The target was a STAS domain-containing protein from Bacteroidota.

Target sequence: MSVKSKINLKAIPGKGRENKDKEVILILGGELSVENSSQVRDFLLKNLKAFEKFTLRLSDVVAVDLSILQLLQRFIWDAESLKKATMVEFNLSPDIEAFLEKTGFRPLLSLSTNK

Starting nanobody, numbered sequentially along the chain: QVQLQESGGGLVQPGGSLRLSCAASGLTFNIKEIGWFRQAPGKEREFVAMITRFFGATDYADSVKGRFTISRDNGKNTVYLQMDSLKPEDTAVYYCAANVNGRGLLRDPGGGTSWGQGTQVTVSS

This is the structural model for those sequences.
């Protein structure tokens, strides 16, 4: 069977009156790894330009590495420079959370207040 | 610890174009955002354009959207403002500004903003 490096990147705009607050939920899942980093970067940049309030939702994550975590952190920093609001929601399996803590990704996890 | 040097200002006729440059030196790795402000005589300094450090996302004042373009040069810590379709109301001293270490945002500058000396742009027939 073929090996597939699958990612799930979805933008769900807010539904209010023409989304006046320009809100969006950015769902990131699947293989969040360096092989897909250019797709993730392009997705983040497109949405950074288009919206004003962001919820970054990591769900159904199969793998994640430092390159993707750094892209998310840089997205948050650039959004703050533009005075655009960000929130991060982790919906990760316990195994993925333990991996992130063991590998020293703890600082990114400490930026989240959605637990 | 960041020095900014503007260039490219001058006198131009309405409808004309100018390209401003801002060269950053010093502790430039601390720059989080860089951009341009302007101040006309008797008016408050106002935001014109900015570009973010990592993704290079841009933002513009409504009065210049579609006419001005901010960009940066890879590896030279230089930011440009291409000003097209210039109007007399664009006449001002243009300042390069950089915000470092995440203190305050460029659009709402506070402590930690470094300013250049300014360059005069005059749009007159």
């Amino acid at each position: 069977m073929s090996v597939k490096s699958k990612i799930n990147l979805k933008a769900i705009p807010g539904k209010g009156r023409e989304n006046k607050d320009k809100e969006v939920i950015l769902i990131l899942g699947g293989e969040l790894s360096v092989e897909n980093s250019s797709q993730v970067r392009d997705f983040l940049l497109k949405n950074l330009k288009a919206f004003e309030k962001f919820t970054l939702r990591l769900s159904d994550v199969v793998a994640v590495d430092l390159s993707i975590l750094q892209l998310l952190q840089r997205f948050i920093w650039d959004a703050e420079s533009l005075k655009k609001a960000t929130m991060v929601e982790f919906n990760l399996s316990p195994d993925i959370e333990a991996f992130l803590e063991k590998t020293g990704f703890r600082p990114l996890l400490s930026l989240s207040t959605n637990k | 610890q960041v020095q900014l040097q503007e260039s490219g200002g001058g006198l131009v006729q309405p409808g004309g174009s100018l390209r401003l440059s801002c060269a950053a030196s010093g502790l430039t790795f601390n720059i989080k955002e860089i951009g341009w402000f302007r101040q006309a005589p008797g008016k408050e300094r106002e935001f014109v354009a900015m570009i973010t450090r990592f993704f290079g996302a841009t933002d513009y004042a409504d009065s210049v959207k579609g006419r001005f373009t901010i960009s940066r040069d890879n590896g030279k810590n230089t930011v440009y403002l291409q000003m097209d379709s210039l109007k007399p109301e664009d006449t001002a001293v243009y300042y390069c500004a950089a915000n470092v270490n995440g203190r305050g945002l460029l659009r709402d500058p506070g402590g930690g903003t470094s300013w250049g000396q300014g360059t005069q742009v005059t749009v007159s027939s």

All structures and binding effects described here were computed, and none should be taken as an experimental result.

## Candidate 1: D108E

The nanobody's D108, in CDR3, formed a salt bridge with target K83. Substituting glutamate left computed binding essentially unchanged. E108 made the same bridge, suggesting that either acid could reach the flexible lysine. The starting sequence remained the working design.

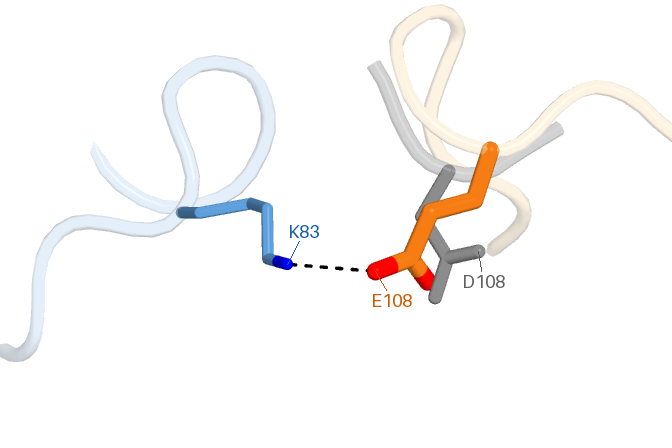
D108E beside target K83, with the old side chain gray, the new one orange and target residues blue. These views use one predicted model apiece and draw its polar contacts as dashes; the text counts only contacts that most of the models share.

## Candidate 2: T52K/G56S/D59L/D108E

In CDR2, T52 hydrogen-bonded to target D78 and lay against L82, while G56 and D59 grazed those two residues, respectively. D108 paired with target K83. Computed binding fell sharply, and the complex could not be modelled reliably. D108E had been tolerated alone, so suspicion fell on the CDR2 substitutions.

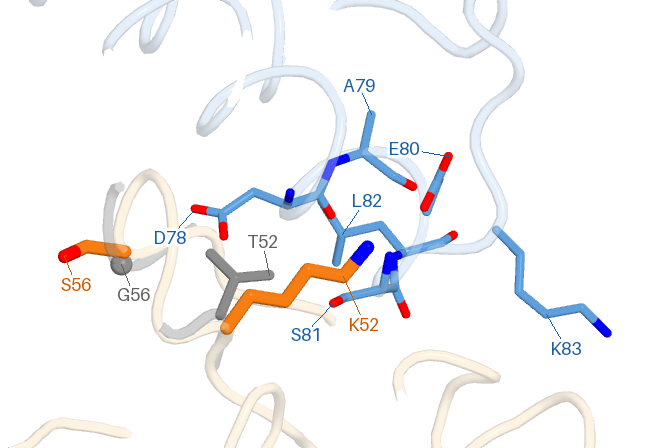
T52K/G56S with target residues D78 to K83.

## Candidate 3: T52S/F54I/F55P

Alongside T52, the CDR2 phenylalanines covered much of the site: F54 met target R74, W77 and D78, and F55 nestled among R41, L44, L45, L48, R74, F75 and D78. These substitutions were expected to hurt badly. No dependable pose emerged. Two rings were gone, and proline cannot donate a backbone hydrogen bond, but the effects could not be separated.

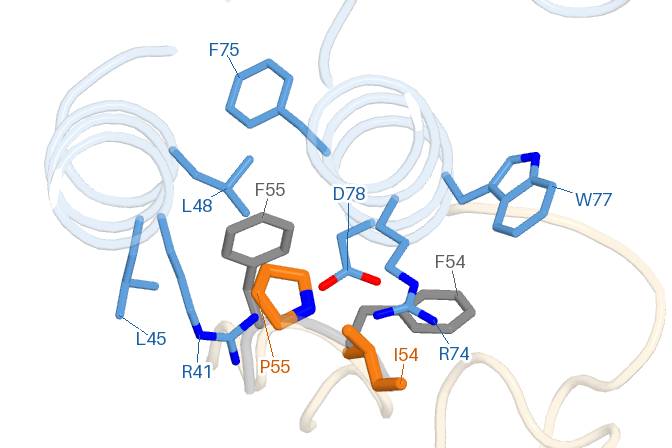
F54I/F55P with target R41, L45, L48, R74, F75, W77 and D78.

## Candidate 4: F54D

Besides its ring contacts, F54 made backbone hydrogen bonds to target R41 and D78. With aspartate there, computed binding went down. D54 still met R74 and bonded to D78 through its backbone, but lost R41 and W77. Its negative charge lay near D78, so repulsion probably compounded the loss of the ring.

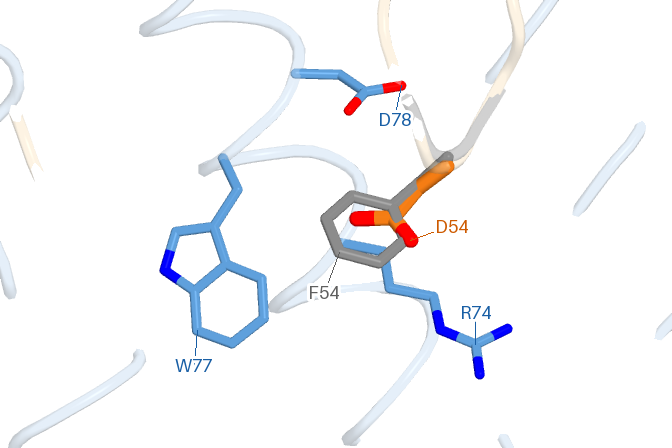
F54D with target R74, W77 and D78.

## Candidate 5: A57V

The small A57, in CDR2, touched only target L48. Valine was expected to help, and this candidate became the working design. V57 reached target K49 and L82 as well as L48. Its two extra methyl groups probably filled spare room between the leucines and the aliphatic part of the lysine.

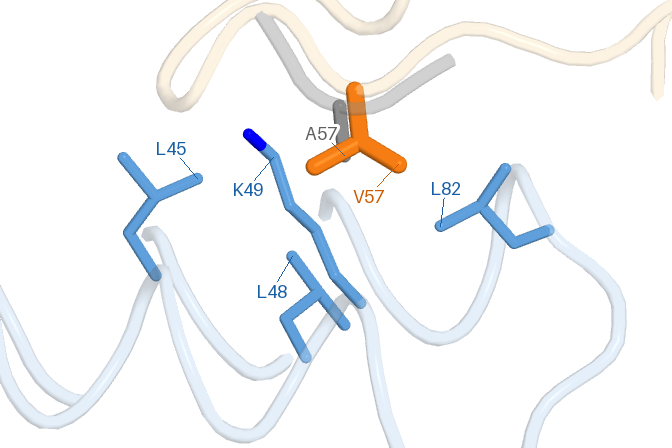
A57V with target L45, L48, K49 and L82.

## Candidate 6: R53E/F54E/D108Q

R53, in CDR2, and F54 both bonded to target D78 through the backbone, while D108 now only brushed target K83. Computed binding dropped steeply, leaving the binder's placement uncertain. Two new acids near D78 plausibly caused repulsion, although neither was tested alone.

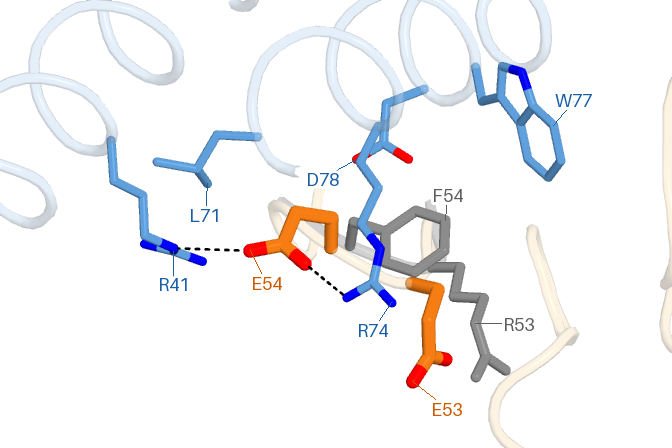
R53E/F54E with target R41, R74, W77 and D78.

## Candidate 7: R53S

R53 made its hydrogen bond to target D78 through the main chain. Serine alone was expected to hurt considerably. S53 scarcely reached D78, and neighboring F54 shifted toward target L71, giving up W77 and its contacts with D78, including the backbone bond. In this design, arginine may have helped hold the loop in position.

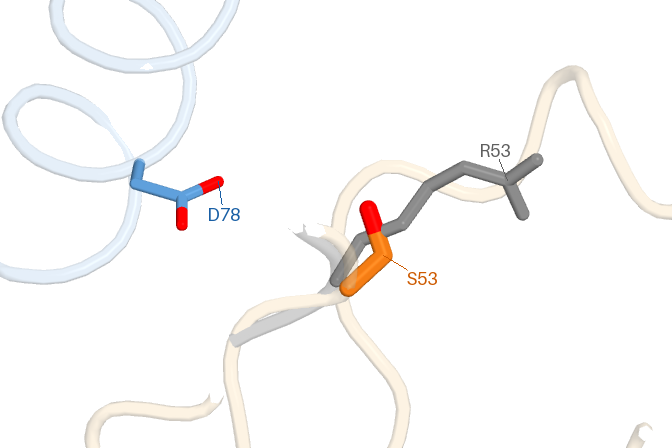
R53S beside target D78.

## Candidate 8: F55T

The F55 ring lay among target L44, L45, L48 and F75, also touching R74 and D78. Threonine sent computed binding far down, with no trustworthy arrangement of the complex. A short, polar side chain presumably could not fill this hydrophobic pocket between helices.

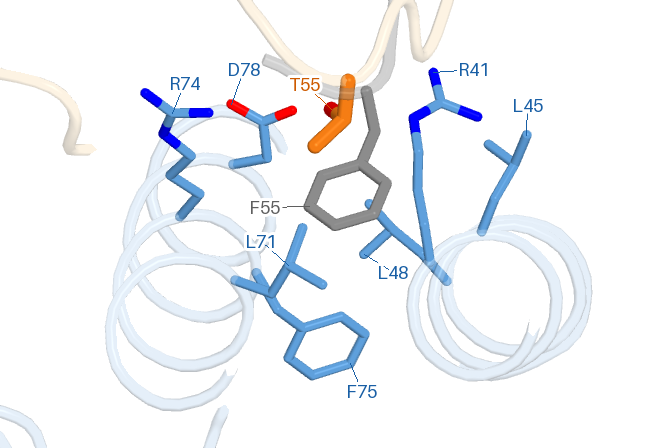
F55T with target L45, L48, R74, F75 and D78.

## Candidate 9: F54Y/F55S/D59E/L105Q

F54 and F55 occupied their helical site, D59 skimmed target L82, and L105 in CDR3 rested against target E80, S81 and K83. A large fall in computed binding followed, and the pose was unresolved. Given the threonine result, F55S was the likeliest cause, leaving the other substitutions hard to judge.

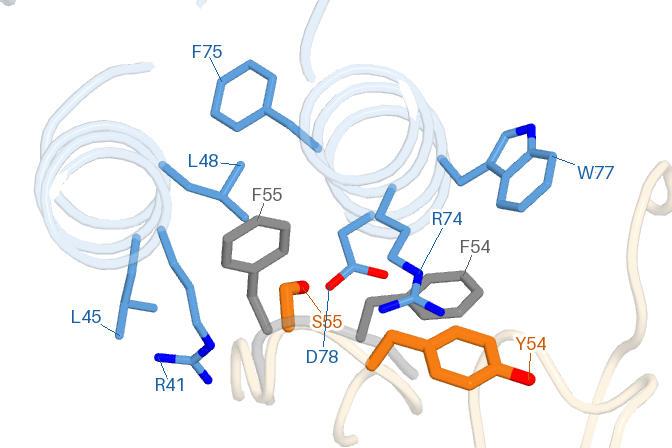
F54Y/F55S with target L45, L48, R74, F75, W77 and D78.

## Candidate 10: R53L

Leucine replaced R53, whose backbone bonded to target D78. This was expected to hurt substantially. L53 made only marginal contact with D78, and the binder's M50 lost target L82. Hydrophobic bulk apparently could not stand in for arginine here, though the contacts only partly explained so large a drop.

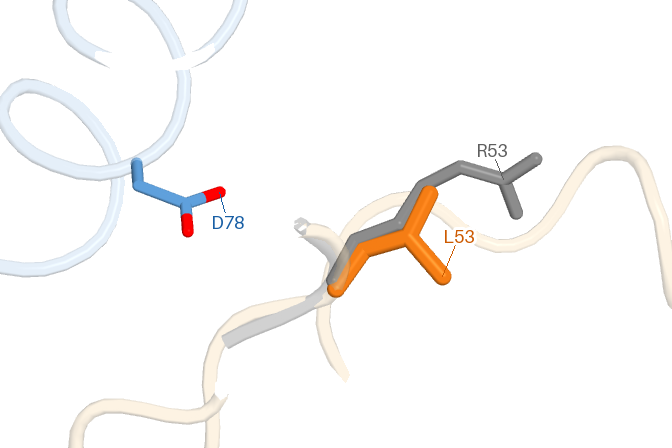
R53L beside target D78.

## Candidate 11: F55Y

This substitution added a hydroxyl to F55, the ring seated among the target's leucines and F75. Computed binding held about level, and the working design kept phenylalanine. Y55 preserved the pocket contacts, touched target R41 and hydrogen-bonded to the backbone of L71. The cost of taking a hydroxyl out of water may have offset the new bond.

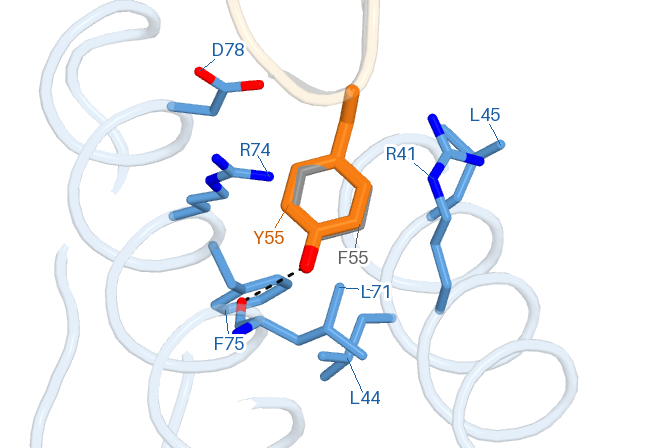
F55Y with target R41, L44, L45, L71 and F75.

## Candidate 12: K32V/M50N/F54E/L105E

K32, in CDR1, lightly touched target W77 and S81, and M50, in CDR2, lay against S81 and L82. F54 adjoined target D78, and L105 adjoined E80. Together the substitutions were expected to hurt severely. No reliable geometry was found, perhaps because they removed hydrophobic surface while bringing acids toward acids.

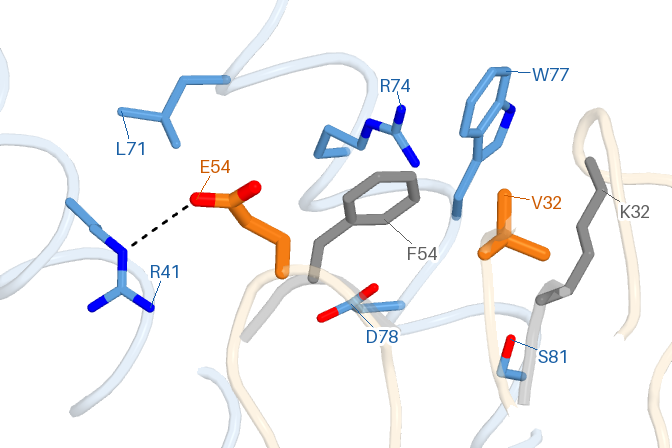
K32V/F54E with target R74, W77, D78 and S81.

## Candidate 13: V100G/N101A/L105S

In CDR3, V100 and N101 had no persistent target contacts, whereas L105 leaned on target E80, S81 and K83. Computed binding went up, and all three substitutions entered the working design.

G100 stayed clear of the target, A101 met W77, and S105 hydrogen-bonded to the S81 backbone. The binder's K32 also engaged W77, bonded to S81 and formed a salt bridge with E80. Smaller side chains may have let the loops settle closer, but no single substitution could be credited.

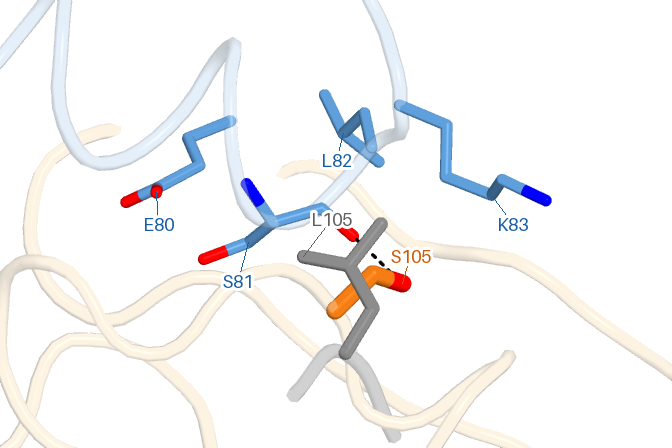
L105S with target E80, S81, L82 and K83.

## Candidate 14: R53E/V57G/S105R

R53 now only skirted target D78, V57 contacted L48, K49 and L82, and S105 bonded to the S81 backbone. Computed binding went down heavily, without a credible pose. Glycine gave up valine's packing, while the new charges risked repulsion from target D78 and K83. Any of these could have contributed.

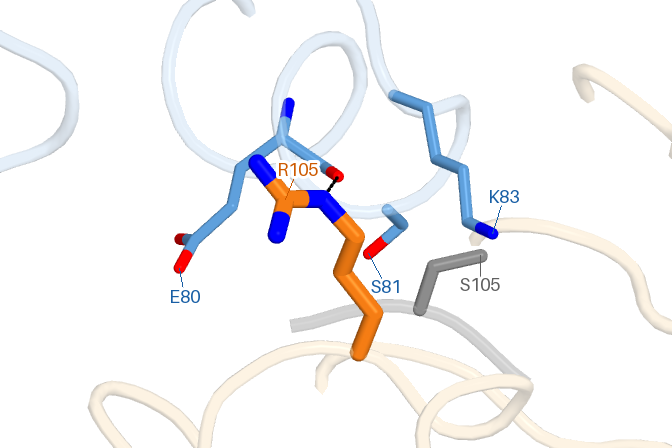
S105R with target E80, S81 and K83.

## Candidate 15: S105Y

S105 sat against target S81 and K83, hydrogen-bonding to the former's backbone. Tyrosine was expected to hurt. Y105 retained only K83, and elsewhere the binder's K32 lost its bond to S81, M50 lost L82 and A101 lost W77. The large ring probably kept the loops from approaching as closely.

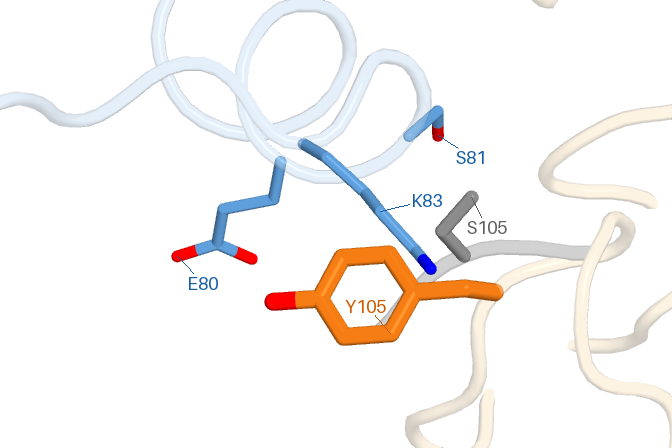
S105Y with target E80, S81 and K83.

## Candidate 16: F55L/G56S/R103H/D108G

F55 filled the pocket, and G56 grazed target D78. In CDR3, R103 brushed target E80 and D108 paired with K83. Computed binding declined greatly, and the docking was uncertain. Losing the ring and the salt bridge offered an explanation, though leucine was never tried alone at position 55.

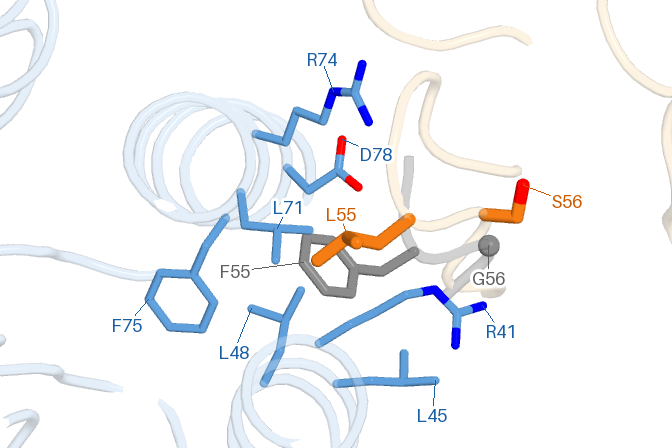
F55L/G56S with target L45, L48, R74, F75 and D78.

## Candidate 17: E33S/R53S/P109E/G112A

E33, in CDR1, lay against target S81, and R53 hardly met D78. P109 and G112, in CDR3, had no steady contacts. This combination was expected to help and became the working design.

S33 hydrogen-bonded to target S81, as did the binder's N99, replacing the bond from K32. The F29 backbone bonded to target R74, and F54 traded packing with W77 and D78 for L71. S53 remained peripheral, and E109 and A112 stayed off the target. R53S had been expected to hurt alone in an earlier design, so its effect apparently depended on context, or the other substitutions outweighed it.

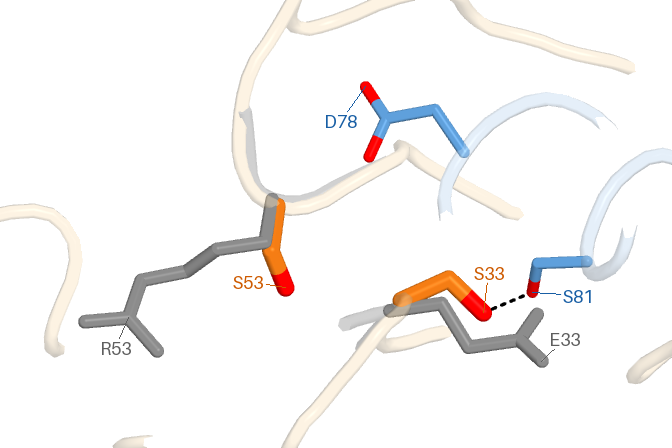
E33S/R53S with target D78 and S81.

## Candidate 18: N30S/K32Y/G110D

In CDR1, N30 skimmed target W77, while K32 lay against W77 and paired with E80. G110, in CDR3, had no lasting contact. Computed binding stayed about the same, so the working design was retained.

None of the new residues steadily touched the target, and the F29 and N99 bonds disappeared. However, S53 bonded to target D78, and F54 returned from L71 to W77 and D78. These gains may have balanced the losses.

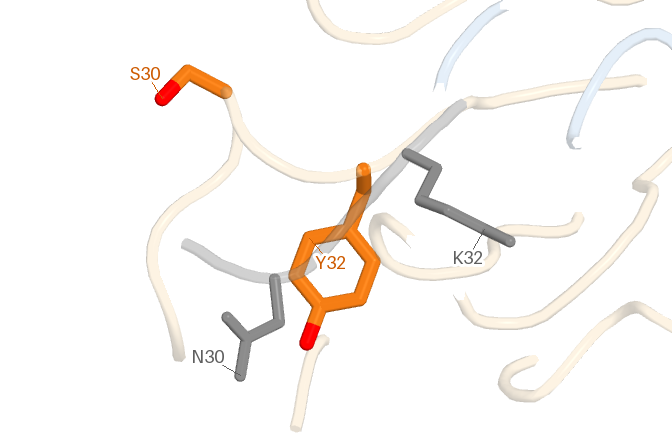
K32Y/N30S, with the old binder laid onto the new pose and no target residue close enough to draw.

## What the target wants

Candidate 17 was the best overall, with a confidently modelled interface and computed binding far above the start. It carried A57V, V100G/N101A/L105S and E33S/R53S/P109E/G112A.

Final sequence: QVQLQESGGGLVQPGGSLRLSCAASGLTFNIKSIGWFRQAPGKEREFVAMITSFFGVTDYADSVKGRFTISRDNGKNTVYLQMDSLKPEDTAVYYCAANGAGRGSLRDEGGATSWGQGTQVTVSS

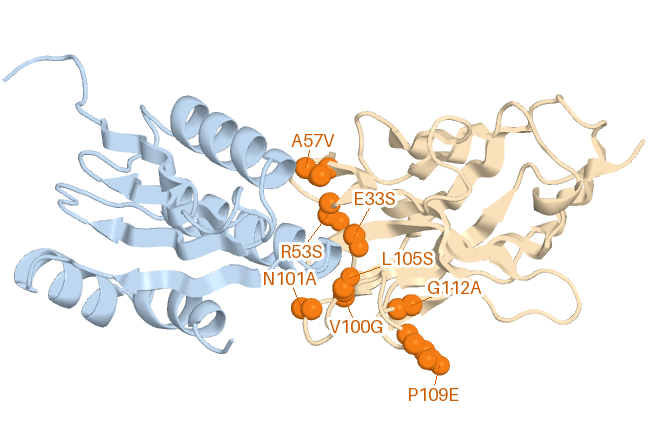
The final complex, with the target pale blue, the binder pale orange and side chains that differ from the start as orange spheres.

The predictions favored a CDR2 anchor: phenylalanine or tyrosine at 55 in the pocket of target L44, L45, L48 and F75, phenylalanine at 54 beside R74, and valine at 57 against L48, K49 and L82. M50 and T52 covered target L82, while T52 and the backbone of 54 and 55 hydrogen-bonded to D78.

Around target S81, the favored design used small hydrogen-bonding residues at 33, 99 and 105, plus the backbone of L106. A101 met target W77, and an acid at 108 complemented K83. K32 paired with target E80 but appeared dispensable in one combination.

The predictions argued against small polar residues at 55, acids near target D78 and a bulky ring at 105. They also advised caution at 53, where both lone replacements of arginine were costly and serine succeeded only alongside other substitutions.